A binder to this site on the endoribonuclease YbeY of Alcanivorax borkumensis faced a mixed surface, in which aromatic and aliphatic side chains lay among carboxylates spread over helix, strand and loop. The chemical problem was to cover the nonpolar groups without stranding the charged ones. Every structure and outcome described here, and so every statement about binding, came from computational prediction and not from measurement.

Target sequence: MNGIPTPTVDIQWASDAPDAPDETHLCEWVRHAAIAAGGVVGDITLRIVDEEEIRTLNRDYRDKDAPTNVLSFPFEMPEGLPEGAMDPLVGDIIICAAVVRREANEQHKPLVAHWAHMVTHGVLHLLGYDHIDDDDAIVMETLEIRALGELGFPDPYSPAQQESQAQPENTELNP

Starting nanobody (VHH) sequence: EVQLVESGGGVVQPGGSLRLSCVASRITISILPAAWYRQTPGNQRDWLATILSNGRIIYADSVKGRFTVSRDNAKNTVYLQMNSLRPEDTALYYCRDDIKEYWGQGTLVTVSS

Computed backbone of the complex, before any changes:
Amino acid sequence: MNGIPTPTVDIQWASDAPDAPDETHLCEWVRHAAIAAGGVVGDITLRIVDEEEIRTLNRDYRDKDAPTNVLSFPFEMPEGLPEGAMDPLVGDIIICAAVVRREANEQHKPLVAHWAHMVTHGVLHLLGYDHIDDDDAIVMETLEIRALGELGFPDPYSPAQQESQAQPENTELNP
Amino acid sequence: EVQLVESGGGVVQPGGSLRLSCVASRITISILPAAWYRQTPGNQRDWLATILSNGRIIYADSVKGRFTVSRDNAKNTVYLQMNSLRPEDTALYYCRDDIKEYWGQGTLVTVSS
Repeated sequence: MNGIPTPTVDIQWASDAPDAPDETHLCEWVRHAAIAAGGVVGDITLRIVDEEEIRTLNRDYRDKDAPTNVLSFPFEMPEGLPEGAMDPLVGDIIICAAVVRREANEQHKPLVAHWAHMVTHGVLHLLGYDHIDDDDAIVMETLEIRALGELGFPDPYSPAQQESQAQPENTELNP
Repeated sequence: EVQLVESGGGVVQPGGSLRLSCVASRITISILPAAWYRQTPGNQRDWLATILSNGRIIYADSVKGRFTVSRDNAKNTVYLQMNSLRPEDTALYYCRDDIKEYWGQGTLVTVSS
């Protein structure tokens, strides 16, 4: 890559999501969020799933038997893998289109803006950011606001939006 | 309880083939990355291969071209097809879920004349 490493993004459509953003926008938002977080080299997979699949993953890997909007699974290099033996990998982001749609409606947000937020949120979690305590939340949310603002989206944490905001969830608390 | 169960091990002559299976319960091994390892007596576990969420498979140099990984999403199962087996492939073979870092109990492969 020509001097600045950028993530390679693979989109997996495991659900019918006709009102989701197209792959060009999804890939752009993943790359933009990664760059905003200081840049990353490696593959990122974004999988669009239904409520049943994300509920199963949330239950199995987060001990929460409920649907959620987004899950992030960082890839851990195997012990004993020789350095340079494979292209860098960042991990997997799982987004449930039905939950994103429902939350956008409930929060009175444009659907596209909520998608951009969830993608950005998922990328930051994949890169090791979280918002469990107040200090970590400030760092992560500041990056999200900046990345989304550069894409032309409003601050998802503004006071008017906080009154109706469903939290982006969030079992990304695991390292 | 989370379980990873390897099977398909046994005794085989040099040049022979075996197919190992790893069946998971209470975790989703068919979507997220999973790996195969082996351990010879007195040594640490050696990584052999990883299958990624996008279906790409990465092999250690020692088994590339002889071993093949595949996966059956409907059965939550990962396979290791081992061809052209050599005596140095004798080991206890493990599958691993890379996300929760769970290991199976292993299945023994013995390659001897």

Residues were numbered sequentially along each chain, not by an antibody scheme. All replacements were in the binder, and each trial was compared with the working design, the best one up to that point.

Trial 1 combined S53K+N54Q+I58L+K100Y. In CDR2, S53 had hydrogen-bonded to target Q12 and D92, N54 had grazed target D10, Q12 and T45, and I58 had rested on target M86; K100 in CDR3 had lain against target Y61. Predicted affinity was far lower. No reliable pose emerged, and the loss could not be assigned to any one replacement.

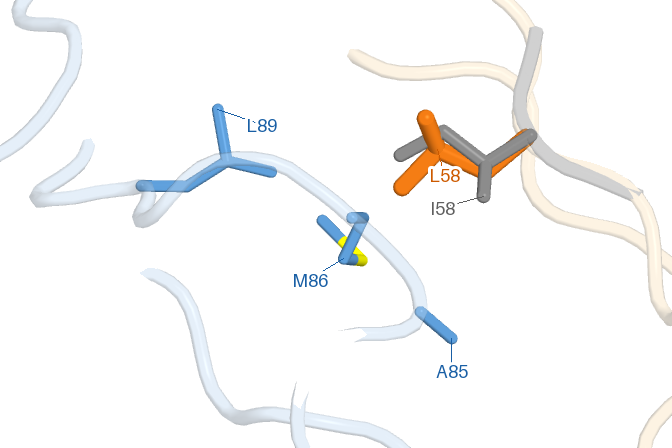
I58L, with the variant overlaid on the earlier design's pose, near target A85, M86 and L89 (in close-ups, old side chain gray, new one orange, target residues blue). Only one of the repeated predictions is pictured each time, with dashes for its possible hydrogen bonds; the text counts only contacts that most of the models share.

Trial 2 made S53Q alone, replacing the serine bonded to target Q12 and D92. This was predicted to be harmful. Glutamine bonded to Q12 and packed against target T45, R47 and D92, but the hydrogen bond to D92 disappeared, and binder L32 shifted from D92 toward target L57. The position probably suited a short hydroxyl side chain better than a long amide.

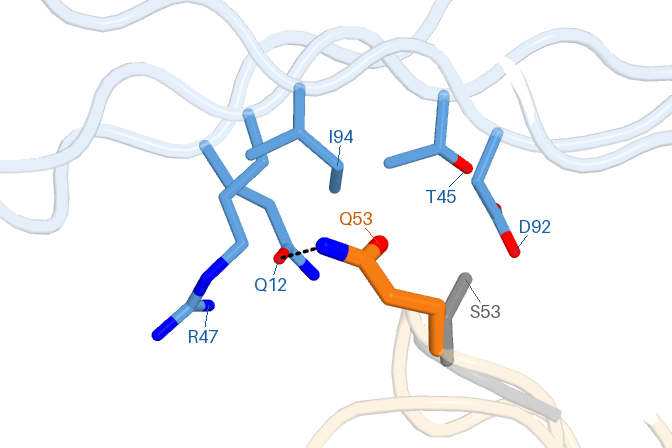
S53Q with target Q12, T45, R47, D92 and I94.

In trial 3, S53Y+R56D changed the same serine and a CDR2 arginine that had formed salt bridges with target D43 and D87. The result was a large predicted loss, with no dependable model of the complex. Crowding by the tyrosine and repulsion between aspartates were both plausible causes.

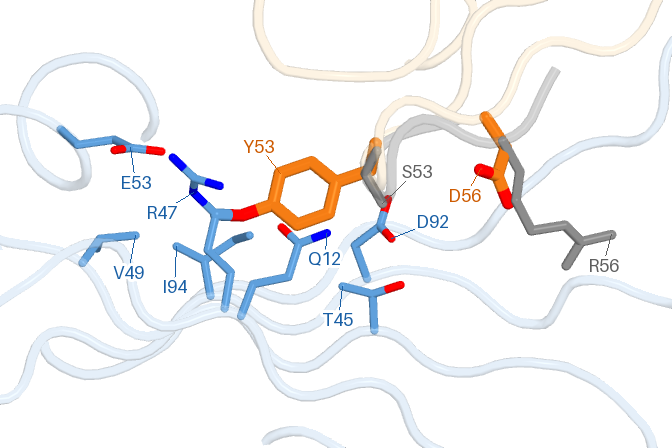
S53Y+R56D with target Q12, T45, R47, E53 and D92.

Trial 4 introduced T50F+D97L. T50 in CDR2 had touched target F75, and D97 in CDR3 had hydrogen-bonded to target Y61. The variant was predicted to bind worse. F50 lay against target P78 and M86, L97 found no lasting partner, and binder L32 lost target F73 and D92. Despite some new contacts elsewhere, the ring's bulk or the missing hydrogen bond may have unsettled the packing around L32.

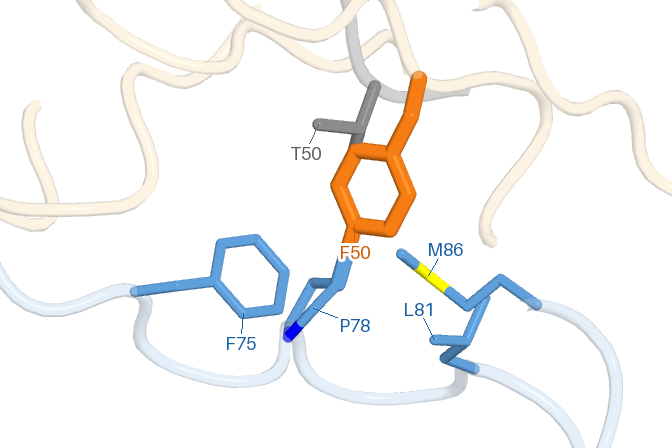
T50F with target F75, P78, L81 and M86.

Trial 5 paired T28S+N54D. T28 in CDR1 had packed on target L57, hydrogen-bonded to target D60 and made a backbone hydrogen bond with target Y61, while N54 had only skirted the target strands. Predicted affinity was essentially unchanged, and neither replacement was kept. S28 retained just the backbone bond, and D54 sat near the like charge of target D10. The threonine's side-chain contacts apparently contributed little.

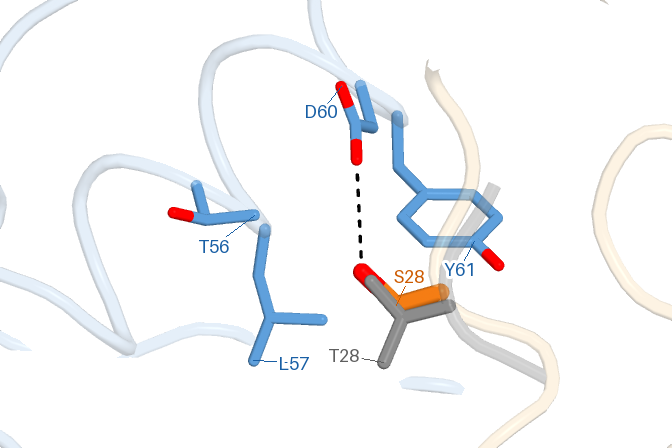
T28S with target T56, L57, D60 and Y61.

Trial 6 made I31F+S53L+R56M+I58V. I31 in CDR1 had leaned on target R47 and E53; the other three had held, respectively, the hydrogen bonds to target Q12 and D92, the salt bridges, and the contact with target M86. A large predicted loss followed. The binder could not be placed with confidence, perhaps because CDR2 had given up polar groups that faced carboxylates.

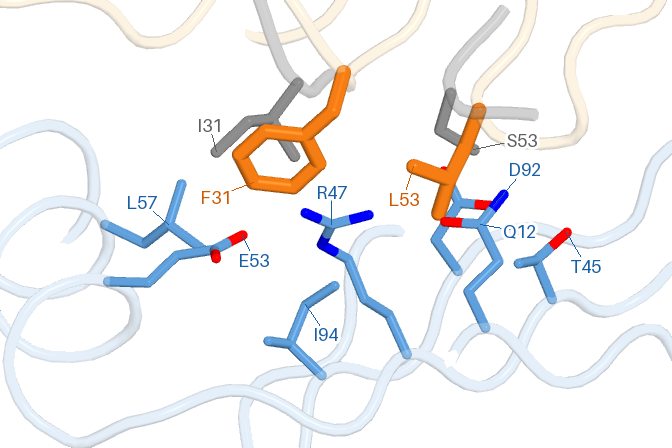
S53L+I31F with target Q12, T45, R47, E53, L57 and D92.

Trial 7 comprised I27L+T28I+L52I+D98Y. I27 had touched target Y61, T28 the helix bearing it, and L52 target F75 and L89, whereas D98 had scarcely reached F75. The set was predicted to be harmless but no improvement, and was dropped. L27 kept Y61, I28 exchanged its hydrogen bonds for packing on target T56 and L57, I52 kept only L89, and Y98 covered F75 and target P78. Binder S53 and N54 gained hydrogen bonds, while binder R26 approached the like-charged target R59. Gains and losses may have cancelled.

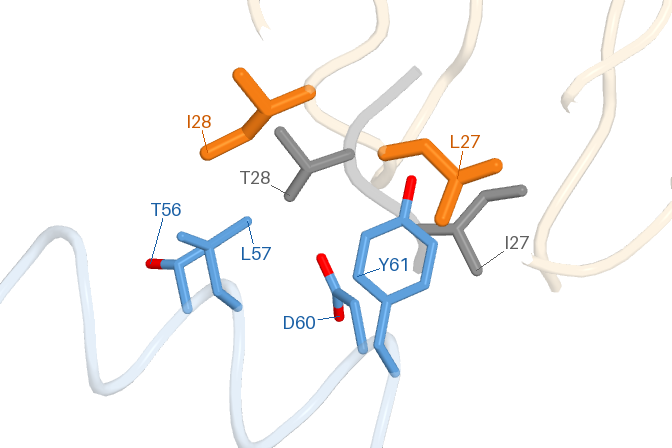
T28I+I27L with target T56, L57, D60 and Y61.

In trial 8, T28I+I31Y+S53T+R56Q altered the CDR1 contacts with target L57, D60, Y61, R47 and E53, along with the CDR2 bonds to target Q12, D92, D43 and D87. The variant was predicted to bind much worse and yielded no trustworthy pose. Because T28I had been tolerated in trial 7, suspicion fell mainly on the other three replacements.

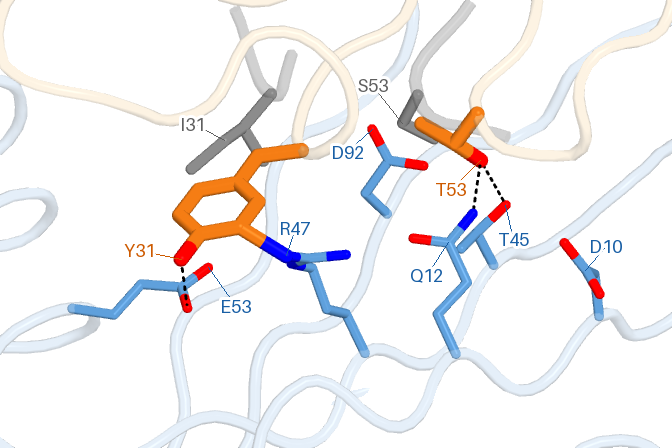
I31Y+S53T with target D10, Q12, T45, R47, E53 and D92.

Trial 9 tested L32N alone. This CDR1 leucine had nestled against target Y61, F73 and D92. Predicted affinity fell sharply, and no well-defined pose remained. Asparagine is close to leucine in size but polar, so the likely cause was the loss of a hydrophobic anchor against the aromatic rings.

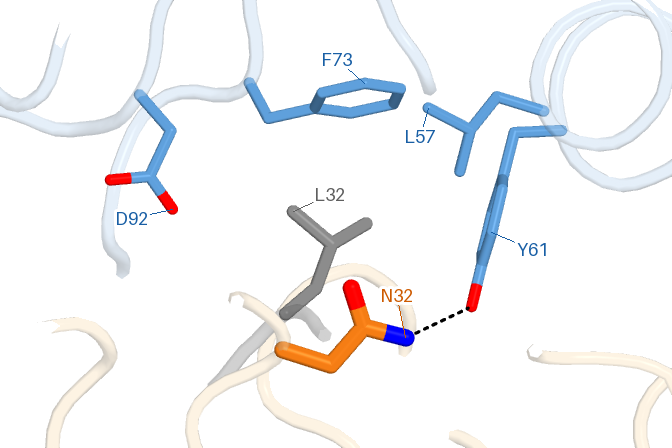
L32N with target L57, Y61, F73 and D92.

Trial 10 tested I58Y alone, at the isoleucine resting on target M86. It gave a predicted gain and entered the working design. Tyrosine kept M86 and both packed on and hydrogen-bonded to target D87; nearby, binder S53 bonded to target T45 and binder N54 settled against target D10. A ring tipped with a hydroxyl seemed well matched to a loop that presented methionine next to aspartate.

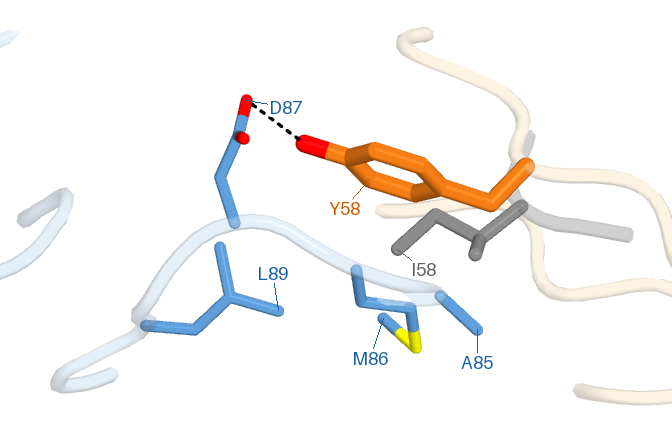
I58Y with target A85, M86, D87 and L89.

Trial 11 made T28N, where threonine now touched target L57 and made its backbone bond with target Y61. The predicted effect was neutral, and threonine stayed. Asparagine preserved both interactions, although binder I31 lost target E53. A bond made through the backbone plausibly left the choice of side chain fairly free.

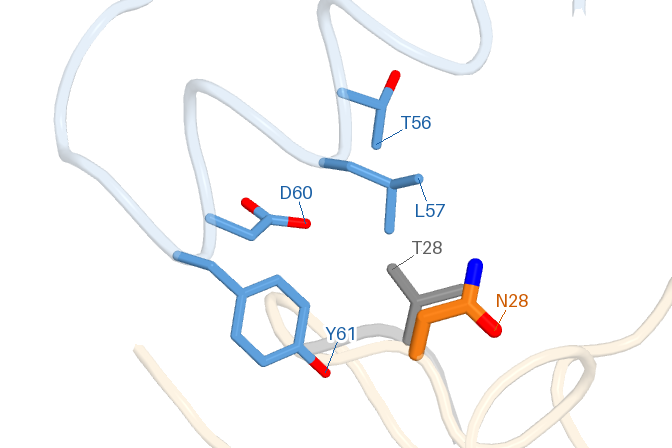
T28N with target T56, L57, D60 and Y61.

Trial 12 joined R56Y+K100M, removing the arginine paired with target D43 and D87 and the lysine lying on target Y61. Predicted affinity was lower. M100 still packed on Y61, but Y56 had no persistent contact, and the interactions of binder S53 with target T45 and binder N54 with target D10 lapsed. Disturbance of CDR2, or the removal of two positive charges facing an acidic surface, could have been responsible.

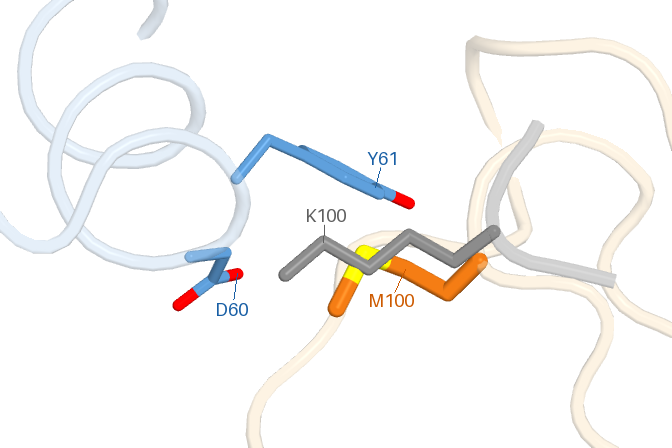
K100M with target D60 and Y61.

Trial 13 made L52I+D98E. L52 had lain between target F75 and L89, and D98 at the fringe of F75. The pair was predicted to be helpful and was carried forward. I52 kept only L89, while E98 packed on F75; binder W47 lost target M86, and binder S53 lost its bond to target T45. The longer glutamate may have covered F75 better, but neither replacement was tested alone, and the contacts did not fully explain the gain.

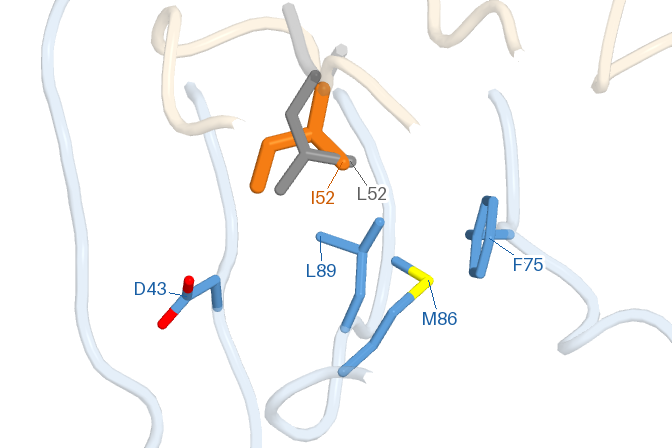
L52I with target D43, F75, M86 and L89.

Trial 14 made R56S alone, at the arginine bridging target D43 and D87. The variant was predicted to bind about as well, and arginine was retained. Serine made no stable contact, so the salt bridges appeared to be worth little in this design, perhaps because water competed for them. Their loss alone was therefore a doubtful explanation for the earlier declines involving R56.

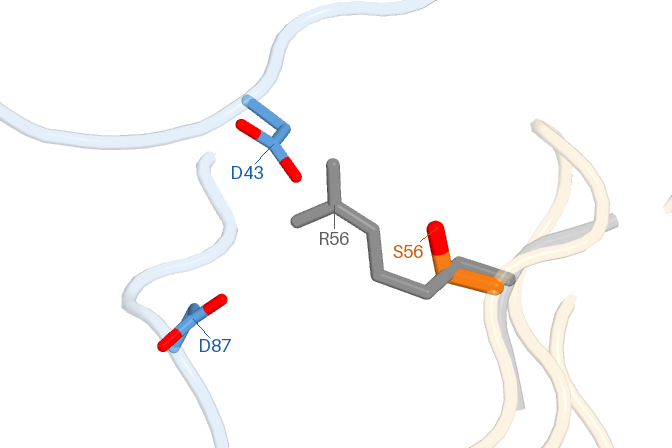
R56S with target D43 and D87.

Trial 15 combined N54Y+R96K. N54 had rested on target D10, and R96 in CDR3 had brushed target P78. The outcome was a predicted loss. Y54 spread across target D10, Q12, D43 and T45 and hydrogen-bonded to D43, while K96 remained marginal. The richer contacts did not account for the result; covering polar groups with a ring may have been costly, or R96 may have supported its own loop.

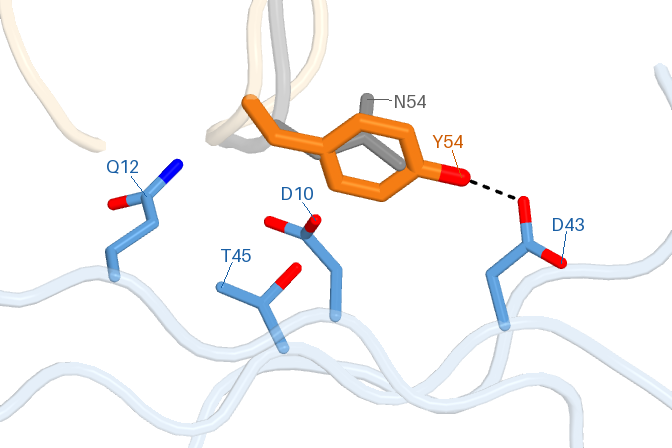
N54Y with target D10, Q12, D43 and T45.

Trial 16 comprised Y58I+E98D+I99E+K100R. Y58 had engaged target M86 and D87, E98 target F75, I99 target Y61 and F73, and K100 target Y61. Together these were predicted to be very harmful. I58 kept only M86, and binder R56 lost its salt bridge to D87. D98 touched F75 and bonded to the backbone of target E76, while E99 and R100 kept their predecessors' partners. Undoing I58Y probably contributed, as may placing a carboxylate against aromatic rings at position 99.

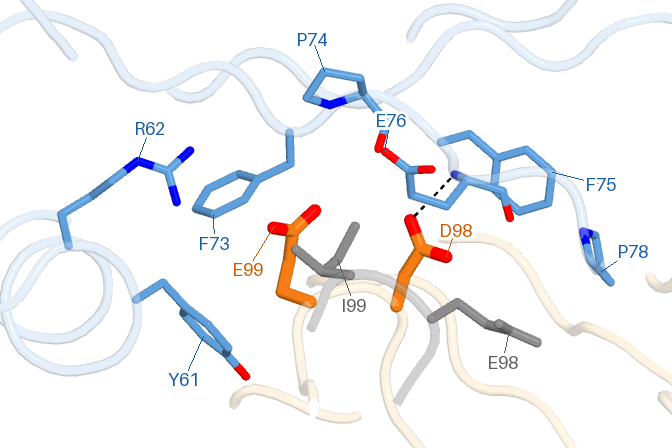
I99E+E98D with target Y61, F73, F75 and E76.

Trial 17 introduced I27L+T28S+S30G+E101K. I27 had touched target Y61, T28 target L57 and Y61, and S30 nothing consistently; E101 in CDR3 had sat near the like charge of target E76. Predicted affinity was higher, and all four joined the working design. L27 and S28 kept Y61, G30 remained out of contact, K101 hydrogen-bonded to the backbone of E76, and binder R26 gained packing on target D60. Relief of charge repulsion was the most evident candidate, although no variant isolated it.

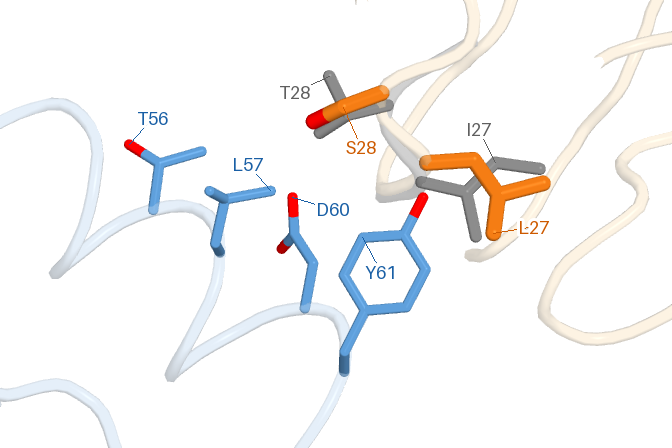
T28S+I27L with target T56, L57, D60 and Y61.

This design was the best overall. It carried I27L+T28S+S30G+L52I+I58Y+D98E+E101K, had a confidently modelled interface, and was predicted to bind far better than the starting nanobody.

Final sequence: EVQLVESGGGVVQPGGSLRLSCVASRLSIGILPAAWYRQTPGNQRDWLATIISNGRIYYADSVKGRFTVSRDNAKNTVYLQMNSLRPEDTALYYCRDEIKKYWGQGTLVTVSS

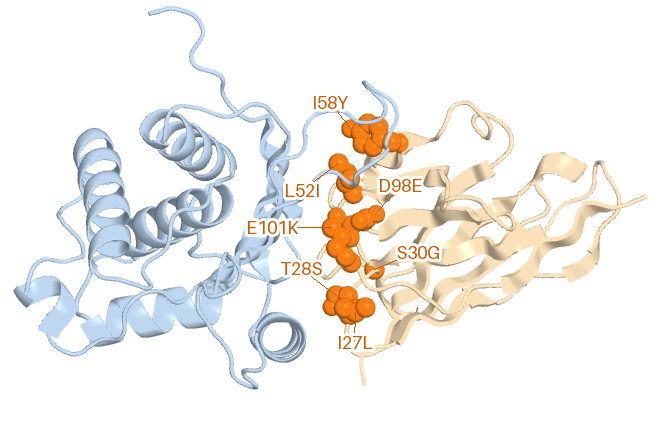
The final complex, with the target pale blue, the binder pale orange and side chains that differ from the start as orange spheres.

Taken together, the predictions favored nonpolar cover for the target's aromatic residues. Binder L32 against target Y61 and F73 had the clearest support, with I99 on the same rings, L27 and K100 flanking Y61, and P33 and E98 on target F75. Against the target loop from L81 to L89, they favored tyrosine at binder position 58, serving both M86 and D87, alongside packing by binder W47, T50 and I52. At position 53 they favored a small serine bonded to target Q12 and D92: every variant that replaced it was predicted to bind worse, though only glutamine was tested alone. Binder position 28 accepted varied side chains, and the salt bridges of binder R56 appeared dispensable.

The predictions argued most directly against a polar amide at binder position 32 and a long side chain at 53. On the weaker evidence of combined replacements, they also disfavored aromatic rings at binder positions 31, 50 and 54 and an acid at 99, and preferred lysine to glutamate at 101, near target E76.